Scientist: We start with an antibody Fv against 3-dehydroquinate dehydratase from a Myxococcales bacterium.

The target is: MKIAVLNGPNLNLLGQREPELYGTTTLVDIEQQMQTLAEALRVELTFGQYNGEGELVTALQAADRVDGVILNAAAYTHTSIALRDAVLAIRPPVWGVHLTDPSTREDFRRIDYLADVVFNQTVGRGPEGYLVALQSLIQTLRTEG

The starting design is: VH: EVQLVESGGGLIQPGGSLRLSCAASGLTEDDYMMHWVRQAPGKGLEWVSVLINLTHIYYADSVKGRFTISRNNSKNTLYLQMNSLRAEDTAIYYCARQEDFTIRSWGQGTLVTVSS VL: DIQMTQSPSSVSASVGDRVTITCRASQGIDKELAWYQQKPGKAPQLLIYAASNLPSGVPPRFSGSGSGTDFTLTITSLQPEDFASYYCQQYVSPMQLTFGGGTKVEIK

Structure prediction before any mutation:
């Protein structure tokens, strides 16, 4: 079983900026925790982080060959019809991740172009949300396949 | 068949320390998800801790900073070091093995009594 | 932390009865719920996973249902070996598992 973990803009700065909002856990820390859990569950992971919308679109298209996708689209969640169309174009289930609850933030973050096209999503759990999403996606693939 | 046998339980005073052991047999090389679960006499089950792939460890809030889970792979032995014990830590302690997402193998437990 | 509220705490029933046990999560857990059976003096055993899936060897008189916050375990025709305690357990977070308070099924 192969799962692609795709991260949108600025997530490479986790643990450095706004620690009051996002904490001190880095993206590397998250990837290490996910890799450990995936190994215990006999799942292969690939990781990618992209600041460009087009790069993230291309990464989603390339993920058509994997069994599942975990996507934290970051700011592009609220702006990108291009990512929305990429999610619709690929066959694997896409599980969305949001570190914070967008409904408690700026009004322009309440628009979510991906919510109705992703298979499911994990919201407002901080870095733990990646582990929750990974376990939930693996269970879905093994029990619903 | 996986078999788990706990040992090291006993009577201890509040503030004391105790180390539990879990001897495992029948494990494969990919058995990396091991738990401690406790049950107070006449009460329900309470999750205590998990060790994932020898490197990632999580604890219940009630035991964080007091309990340490560890494993000796060469002896297939799981440990629970319990420090600063309290009366509410009195329980049967089960060693348990997770397969996929759920606990599929349990030991028969070892009793820890914390009393003056 | 996800609290699991299980009811009833006990039920008195006869062989052949239908028994229903409920479990409520304090927040949404999708289908990440297990049920365990514990017979007197024994360690627990897995009964149901993913809210409704029966492992091999579990009799079909057991069934689970629910999603989100509300879950049910049903025994459609109680047998003598089913007199035990039953626990729900959420596993939506791999870093913190929690159990319900348990339901003791006793002979009437």
């Amino acid at each position: 079983m192969k799962i692609a973990v795709l991260n949108g803009p600025n997530l490479n700065l986790l643990g450095q900026r706004e620690p009051e909002l996002y904490g001190t856990t880095t993206l590397v820390d998250i990837e290490q925790q996910m890799q450990t859990l995936a190994e215990a569950l006999r799942v292969e992971l690939t990781f990618g982080q992209y600041n460009g919308e087009g790069e993230l679109v291309t990464a989603l298209q390339a993920a058509d060959r994997v069994d599942g996708v975990i996507l934290n689209a970051a700011a592009y969640t609220h702006t990108s019809i291009a990512l929305r169309d990429a999610v619709l174009a690929i066959r694997p289930p896409v599980w969305g991740v949001h570190l914070t609850d967008p409904s408690t933030r700026e009004d322009f973050r309440r628009i979510d172009y991906l919510a109705d096209v992703v298979f499911n999503q994990t919201v407002g759990r901080g870095p733990e949300g990646y582990l929750v999403a990974l376990q939930s996606l693996i269970q879905t693939l093994r029990t619903e396949g | 068949e996986v078999q788990l046998v706990e040992s090291g339980g006993g009577l201890i005073q509040p503030g004391g320390s105790l180390r539990l052991s879990c001897a495992a047999s029948g494990l494969t090389e990919d058995d990396y998800m091991m738990h401690w679960v406790r049950q107070a006499p006449g009460k329900g089950l309470e999750w205590v801790s998990v060790l994932i792939n020898l490197t990632h460890i999580y604890y219940a809030d009630s035991v964080k900073g007091r309990f340490t889970i560890s494993r000796n792979n060469s002896k297939n032995t799981l440990y629970l070091q319990m420090n600063s014990l309290r009366a509410e830590d009195t329980a049967i302690y089960y060693c348990a093995r997770q397969e996929d997402f759920t606990i599929r193998s349990w030991g028969q437990g070892t009793l820890v009594t914390v009393s003056s | 932390d996800i609290q699991m509220t299980q009811s009833p705490s006990s039920v008195s029933a006869s062989v052949g009865d239908r028994v229903t046990i409920t479990c409520r999560a304090s927040q949404g857990i999708d289908k990440e719920l297990a049920w365990y059976q514990q017979k007197p003096g024994k360690a627990p055993q897995l009964l149901i996973y993913a809210a409704s899936n029966l492992p091999s060897g579990v009799p079909p008189r057991f069934s689970g249902s629910g999603s989100g916050t509300d879950f049910t375990l049903t025994i459609t025709s109680l047998q003598p070996e089913d007199f035990a305690s039953y626990y729900c357990q959420q596993y939506v977070s791999p870093m913190q598992l929690t159990f319900g308070g348990g339901t003791k099924v006793e002979i009437k």

How does it sit?

Colleague: Mostly across the target's helices. All the structures and binding outcomes here are computed, not measured. Numbering is sequential along each chain; heavy-chain residues carry HC, light-chain residues LC, and the rest are the target's.

HC Met33, Ile52 and His56 lie along the target helix bearing Gln33, Thr36 and Ala40. HC Phe101 nestles against target Leu41, Gln135, Ile138 and Gln139, while HC Asp30 and Asp100 form salt bridges with target Arg42 and Arg142, respectively. The light chain's CDR-L3 covers target Leu37, Glu128 and Leu131, and LC Tyr91 hydrogen-bonds to target Gln135 and Gln139.

Scientist: Is binding gained or reduced with HC Ile52→Leu?

Colleague: Sharply reduced, in the prediction. This CDR-H2 isoleucine rests against target Thr36, and with leucine no reliable pose emerges. Leucine is just as large and hydrophobic but branches farther from the backbone, so shape probably matters here. We keep isoleucine.

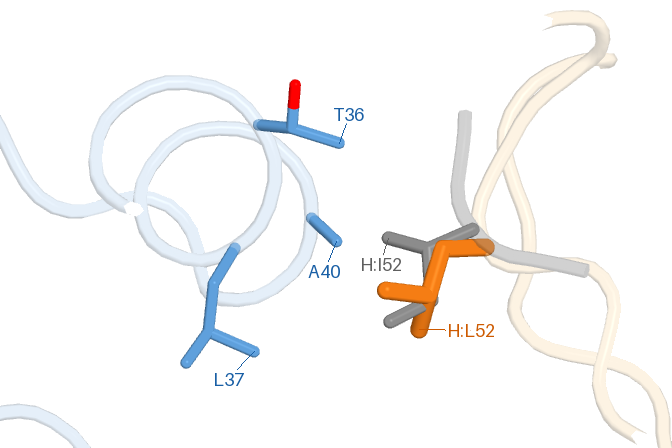
HC Ile52→Leu near target Thr36, Leu37 and Ala40, with the old side chain gray, the new one orange and target residues blue. Dashes in these pictures mark polar contacts in a single prediction; the discussion ignores those that don't recur across predictions.

Scientist: What consequence does HC His56→Asp have for binding?

Colleague: Predicted binding becomes stronger, making this the best design so far. The CDR-H2 histidine touches target Gln33 and Thr36 and hydrogen-bonds to the latter. Aspartate only leans on Thr36, so the contacts don't explain the gain. Perhaps the ring is an awkward fit.

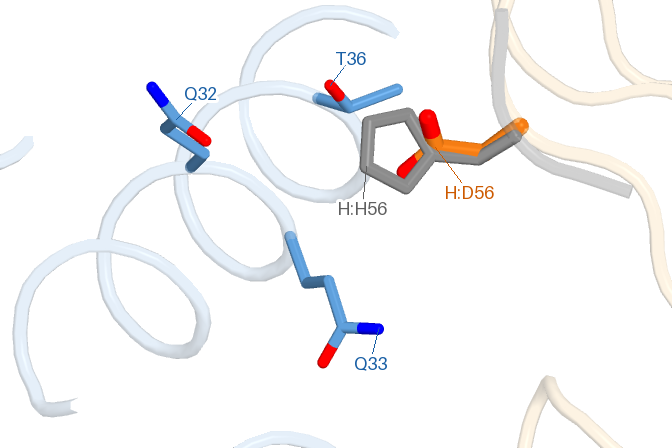
HC His56→Asp beside target Gln32, Gln33 and Thr36.

Scientist: If the LC Pro94→Asp variant were built, would it beat the best design so far?

Colleague: Probably not; it's predicted to fall far short. This CDR-L3 proline sits against target Leu37, Leu131 and Gln135, and the aspartate variant has no dependable pose. A charge beside two leucines is likely costly, as may be losing proline's hold on the loop's shape. Proline stays.

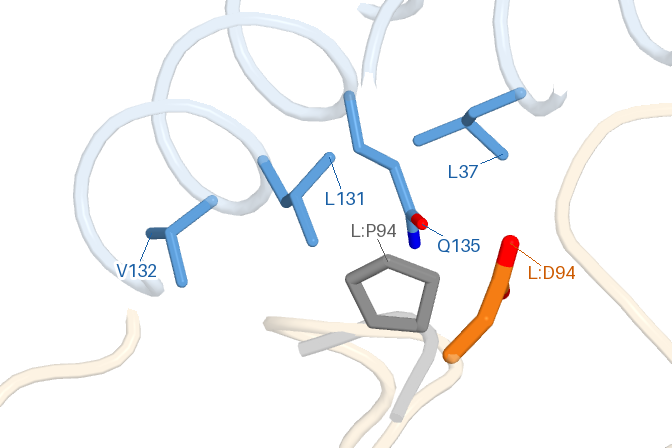
LC Pro94→Asp among target Leu37, Leu131, Val132 and Gln135.

Scientist: Is LC Val92→Tyr expected to enhance or reduce affinity?

Colleague: It's expected to enhance it, and we carry it forward. Valine, also in CDR-L3, only grazes target Arg125, Val132 and Gln135. Tyrosine lies firmly against Arg125 and Val132, and LC Pro94 now reaches Val132 too. The ring seems to fill space that valine leaves empty, and aromatic faces suit both arginine and nonpolar neighbors.

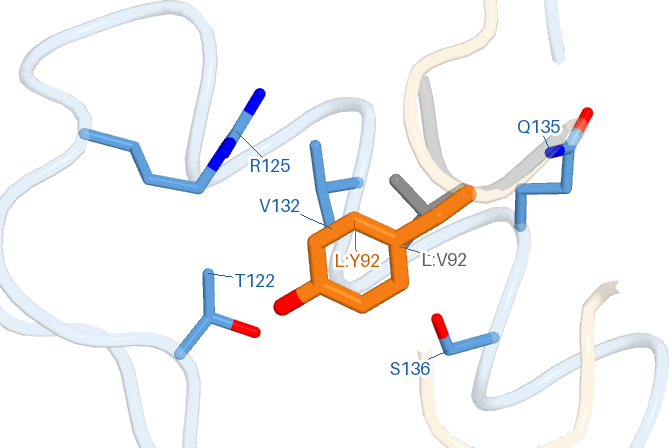
LC Val92→Tyr with target Arg125, Val132 and Gln135.

Scientist: Do we gain or lose binding with LC Ser93→Arg?

Colleague: We lose a great deal, by the prediction. Serine here just brushes target Arg125, Glu128 and Val132. Arginine makes a salt bridge with Glu128, and LC Glu32 gains a hydrogen bond to target Gln135, but LC Met95 loses its contact with Glu128. The long, positive side chain may crowd the loop or sit poorly near Arg125. We stay with serine.

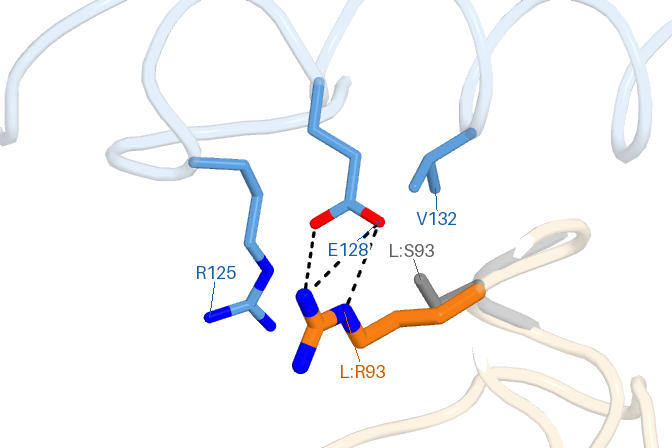
LC Ser93→Arg near target Arg125, Glu128 and Val132.

Scientist: What does HC Asp56→Glu do to binding?

Colleague: Essentially nothing is predicted to change. Glutamate keeps the charge and the contact with target Thr36, and its extra length reaches Gln33. That added touch apparently brings little, so aspartate remains.

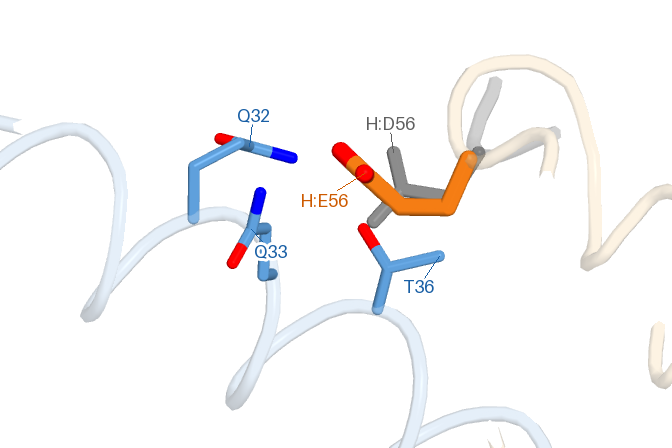
HC Asp56→Glu beside target Gln32, Gln33 and Thr36.

Scientist: Would a design with HC Asn53→Leu/LC Tyr92→Glu beat the best design so far?

Colleague: Probably not; they're predicted to be about even. In CDR-H2, asparagine scarcely meets target Thr36 and Glu39, whereas leucine settles against both and Ala40. LC Glu92 keeps touching target Val132 and forms a salt bridge with Arg125, but it also comes near the like-charged Glu128. LC Glu32 gains a hydrogen bond to the backbone of target Ser136, while LC Pro94 loses Val132. Gains and losses may cancel, though we can't separate the substitutions. Neither is kept.

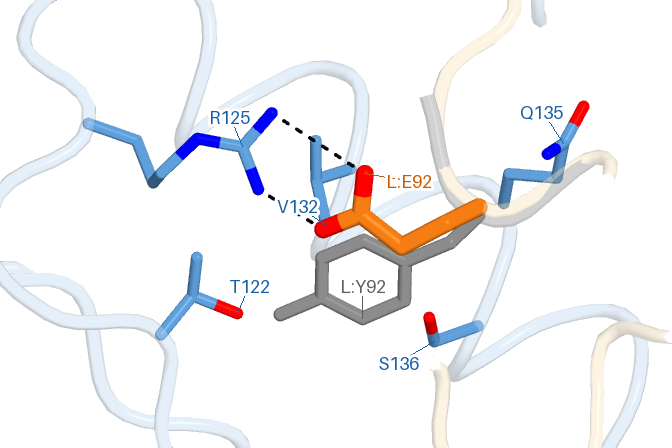
LC Tyr92→Glu, one of the paired substitutions, with target Arg125, Val132 and Gln135.

Scientist: Should HC Asp56→Tyr raise or lower affinity?

Colleague: It's expected to lower it greatly. Aspartate's modest contact with target Thr36 gives way to a complex that can't be placed with confidence. Since aspartate also does better than histidine, I infer that rings fit poorly against this part of the helix. We retain aspartate.

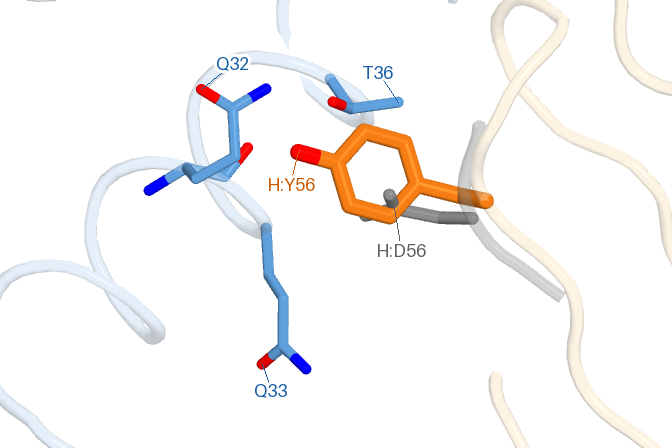
HC Asp56→Tyr, laid onto the earlier design's pose, beside target Gln32, Gln33 and Thr36.

Scientist: Is binding gained or reduced with HC Ile52→Tyr?

Colleague: Heavily reduced, as modelled. Isoleucine now fits against both target Thr36 and Leu37, while tyrosine, for all its size, manages only a glancing touch on Leu37. Together with the leucine result, that suggests a spot suited to isoleucine's compact, branched shape, which we keep.

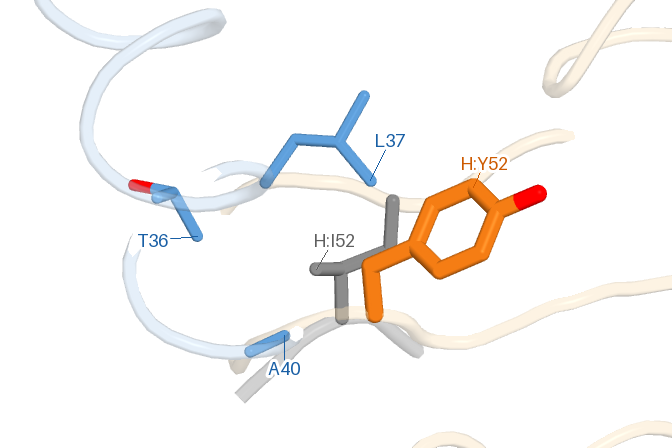
HC Ile52→Tyr near target Thr36, Leu37 and Ala40.

Scientist: What follows for binding from HC Asp56→His/LC Tyr92→Glu?

Colleague: Predicted binding becomes much weaker. Histidine recovers its contact with target Gln33 and its hydrogen bond to Thr36. Glutamate again pairs with target Arg125 and touches Val132, LC Glu32 again bonds to the backbone of target Ser136, and LC Pro94 loses Val132. The pair removes two residues that each helped on arrival, and the new polar contacts don't seem to compensate. We can't apportion the loss, and both substitutions are dropped.

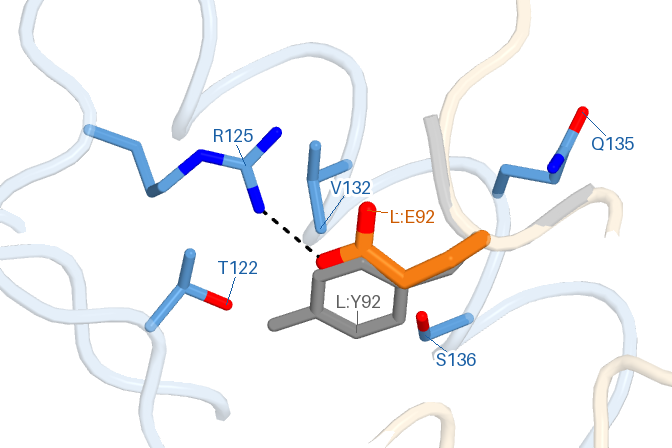
LC Tyr92→Glu, from this pair, with target Arg125, Val132 and Gln135.

Scientist: Supposing LC Glu32→Asn were built, would it outdo the best design so far?

Colleague: Most likely yes, says the prediction, and it takes over that place. This CDR-L1 glutamate hydrogen-bonds to target Ser136 and Gln139 and presses against Ser136. Asparagine keeps the hydrogen bonds without that close contact. HC Met33 picks up target Leu41 and LC Ser93 picks up Glu128, although LC Pro94 loses Val132. A shorter, neutral amide may serve these uncharged partners without the cost of stripping water from a charge.

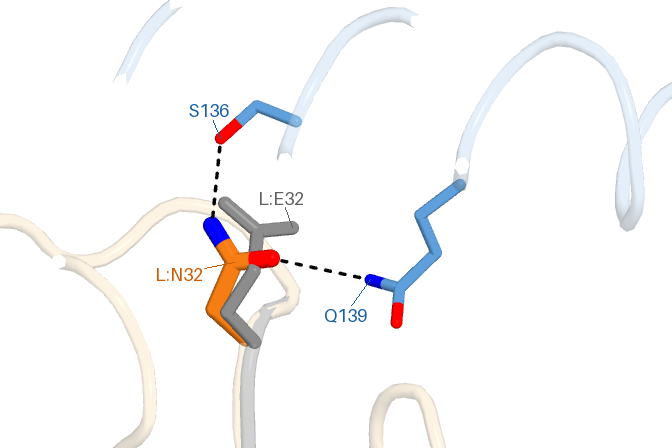
LC Glu32→Asn facing target Ser136 and Gln139.

Scientist: Is LC Pro94→Lys expected to be affinity-enhancing or affinity-reducing?

Colleague: Expected to be strongly reducing. Lysine keeps proline's contact with target Leu37 but trades Leu131 for a hydrogen-bonded contact with Gln135. Elsewhere, LC Gln27 loses its hydrogen bond to target Arg125, LC Asn32 its bond to Gln139, and LC Ser93 its contact with Glu128. Replacing proline appears to unsettle the light chain's wider fit, so it stays.

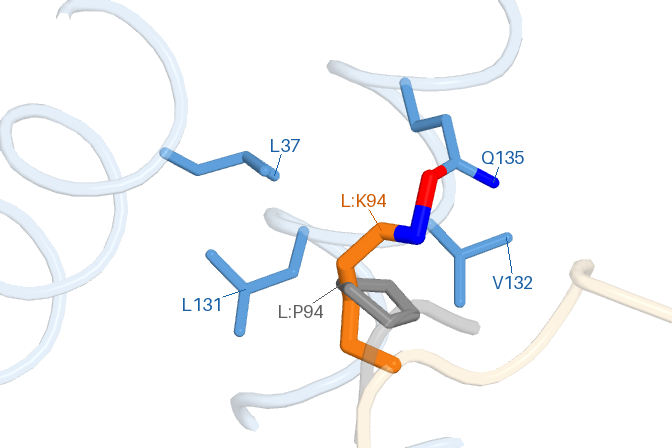
LC Pro94→Lys among target Leu37, Leu131, Val132 and Gln135.

Scientist: Is binding gained or lost with HC Glu99→Asp/LC Met95→Thr?

Colleague: Gained, in the prediction, so both go into the best design so far. In CDR-H3, glutamate has no lasting target contact, and aspartate only skims target Arg42. In CDR-L3, methionine lies against target Glu128 and Leu131, whereas threonine hydrogen-bonds to Glu128. LC Pro94 regains target Val132 as LC Ser93 loses its close packing with Glu128. A hydroxyl is a natural partner for a carboxylate, but neither substitution can be credited alone.

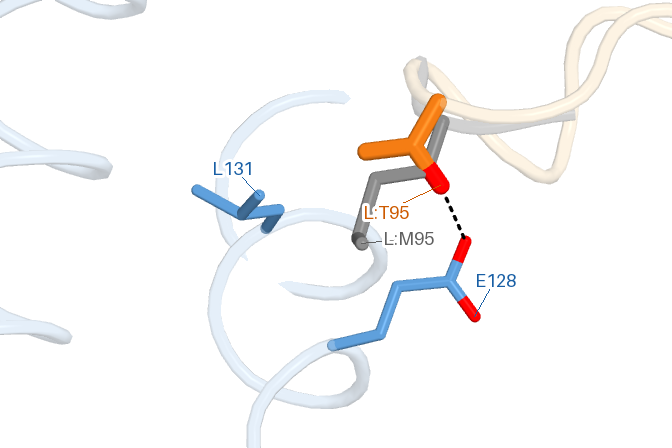
LC Met95→Thr, one of the paired substitutions, beside target Glu128 and Leu131.

Scientist: How does LC Pro94→Trp affect binding?

Colleague: Predicted binding becomes far weaker. Proline touches target Leu37, Leu131 and Val132; tryptophan keeps the leucines but swaps Val132 for Gln135. Acidic, basic and now aromatic replacements all fare badly, so hydrophobicity alone seems insufficient. Proline's small size and constrained backbone probably matter, and we keep it.

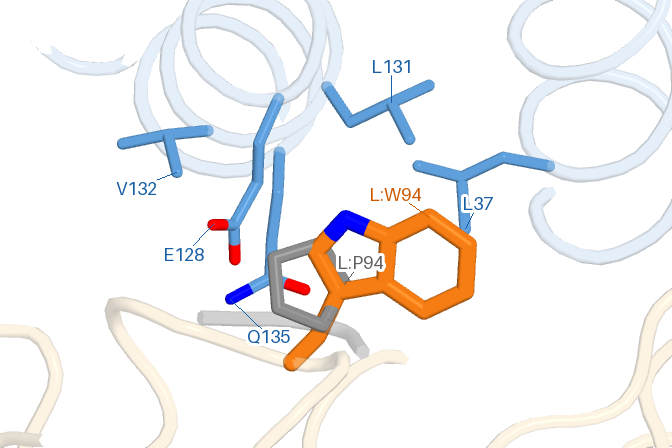
LC Pro94→Trp among target Leu37, Leu131, Val132 and Gln135.

Scientist: Would LC Asp30→Tyr, if built, beat the best design so far?

Colleague: Probably not; it's predicted to trail by a wide margin. This CDR-L1 aspartate sits at the fringe, only just meeting Trp95 and Asn120 on the target's strands, yet tyrosine leaves no trustworthy pose. Such faint contacts don't explain the loss, though the ring may simply lack room. Aspartate is retained.

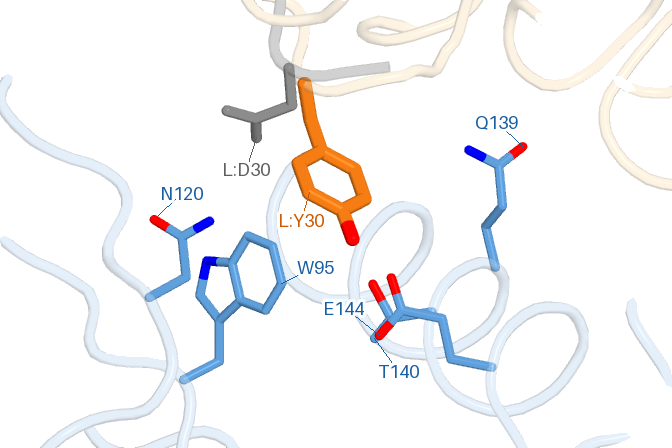
LC Asp30→Tyr, laid onto the earlier design's pose, near target Trp95, Asn120 and Gln139.

Scientist: Is HC Asp56→Leu expected to enhance or reduce affinity?

Colleague: Expected to do neither. Leucine extends the contact from target Thr36 to Gln33 and Leu37. HC Tyr58 gains a hydrogen bond to target Gln33, and LC Thr95 draws against Glu128, all without a clear benefit. With aspartate, glutamate and leucine roughly equal, avoiding a ring seems more important than charge. Aspartate stays.

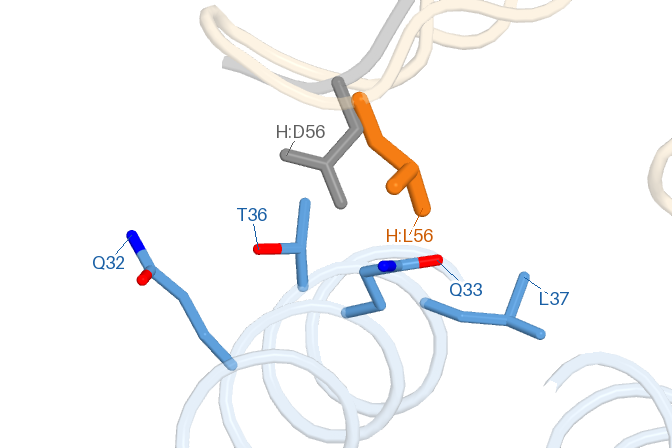
HC Asp56→Leu beside target Gln33, Thr36 and Leu37.

Scientist: Which design comes out best overall?

Colleague: The one with HC His56→Asp/HC Glu99→Asp/LC Glu32→Asn/LC Val92→Tyr/LC Met95→Thr. It's predicted to bind far better than the start, with a confidently modelled interface, although HC Arg97 lies near the like-charged target Arg42.

Its sequence is: VH: EVQLVESGGGLIQPGGSLRLSCAASGLTEDDYMMHWVRQAPGKGLEWVSVLINLTDIYYADSVKGRFTISRNNSKNTLYLQMNSLRAEDTAIYYCARQDDFTIRSWGQGTLVTVSS VL: DIQMTQSPSSVSASVGDRVTITCRASQGIDKNLAWYQQKPGKAPQLLIYAASNLPSGVPPRFSGSGSGTDFTLTITSLQPEDFASYYCQQYYSPTQLTFGGGTKVEIK

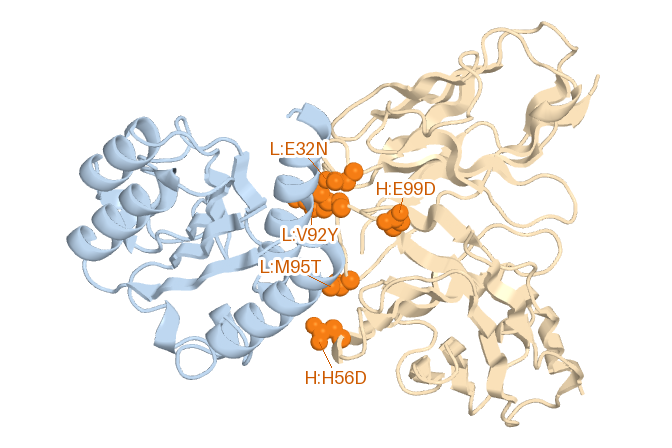
The whole final complex, with the target pale blue, the binder pale orange and side chains that differ from the start as orange spheres.

Scientist: So what does this target want from a binder?

Colleague: The predictions favor closely fitting nonpolar side chains on its helices: isoleucine at HC 52 against target Thr36 and Leu37, and proline at LC 94 against Leu37, Leu131 and Val132. They favor tyrosine at LC 92 across target Arg125 and Val132, a neutral amide at LC 32 for Ser136 and Gln139, and a nonaromatic side chain at HC 56. Small hydroxyl residues at LC 93 and 95 hydrogen-bond to target Glu128, though the threonine's benefit is seen only together with HC Asp99.

HC Phe101 against target Leu41 and Ile138, HC Asp100 paired with Arg142, and LC Tyr91 bonded to Gln135 and Gln139 also carry the modelled interface, but they are never varied.

The predictions argue against replacing HC Ile52 or LC Pro94, and against rings at HC 56, tyrosine at LC 30 and arginine at LC 93. An extra salt bridge or hydrogen bond does not by itself improve predicted binding here; the side chain apparently has to fit its space as well.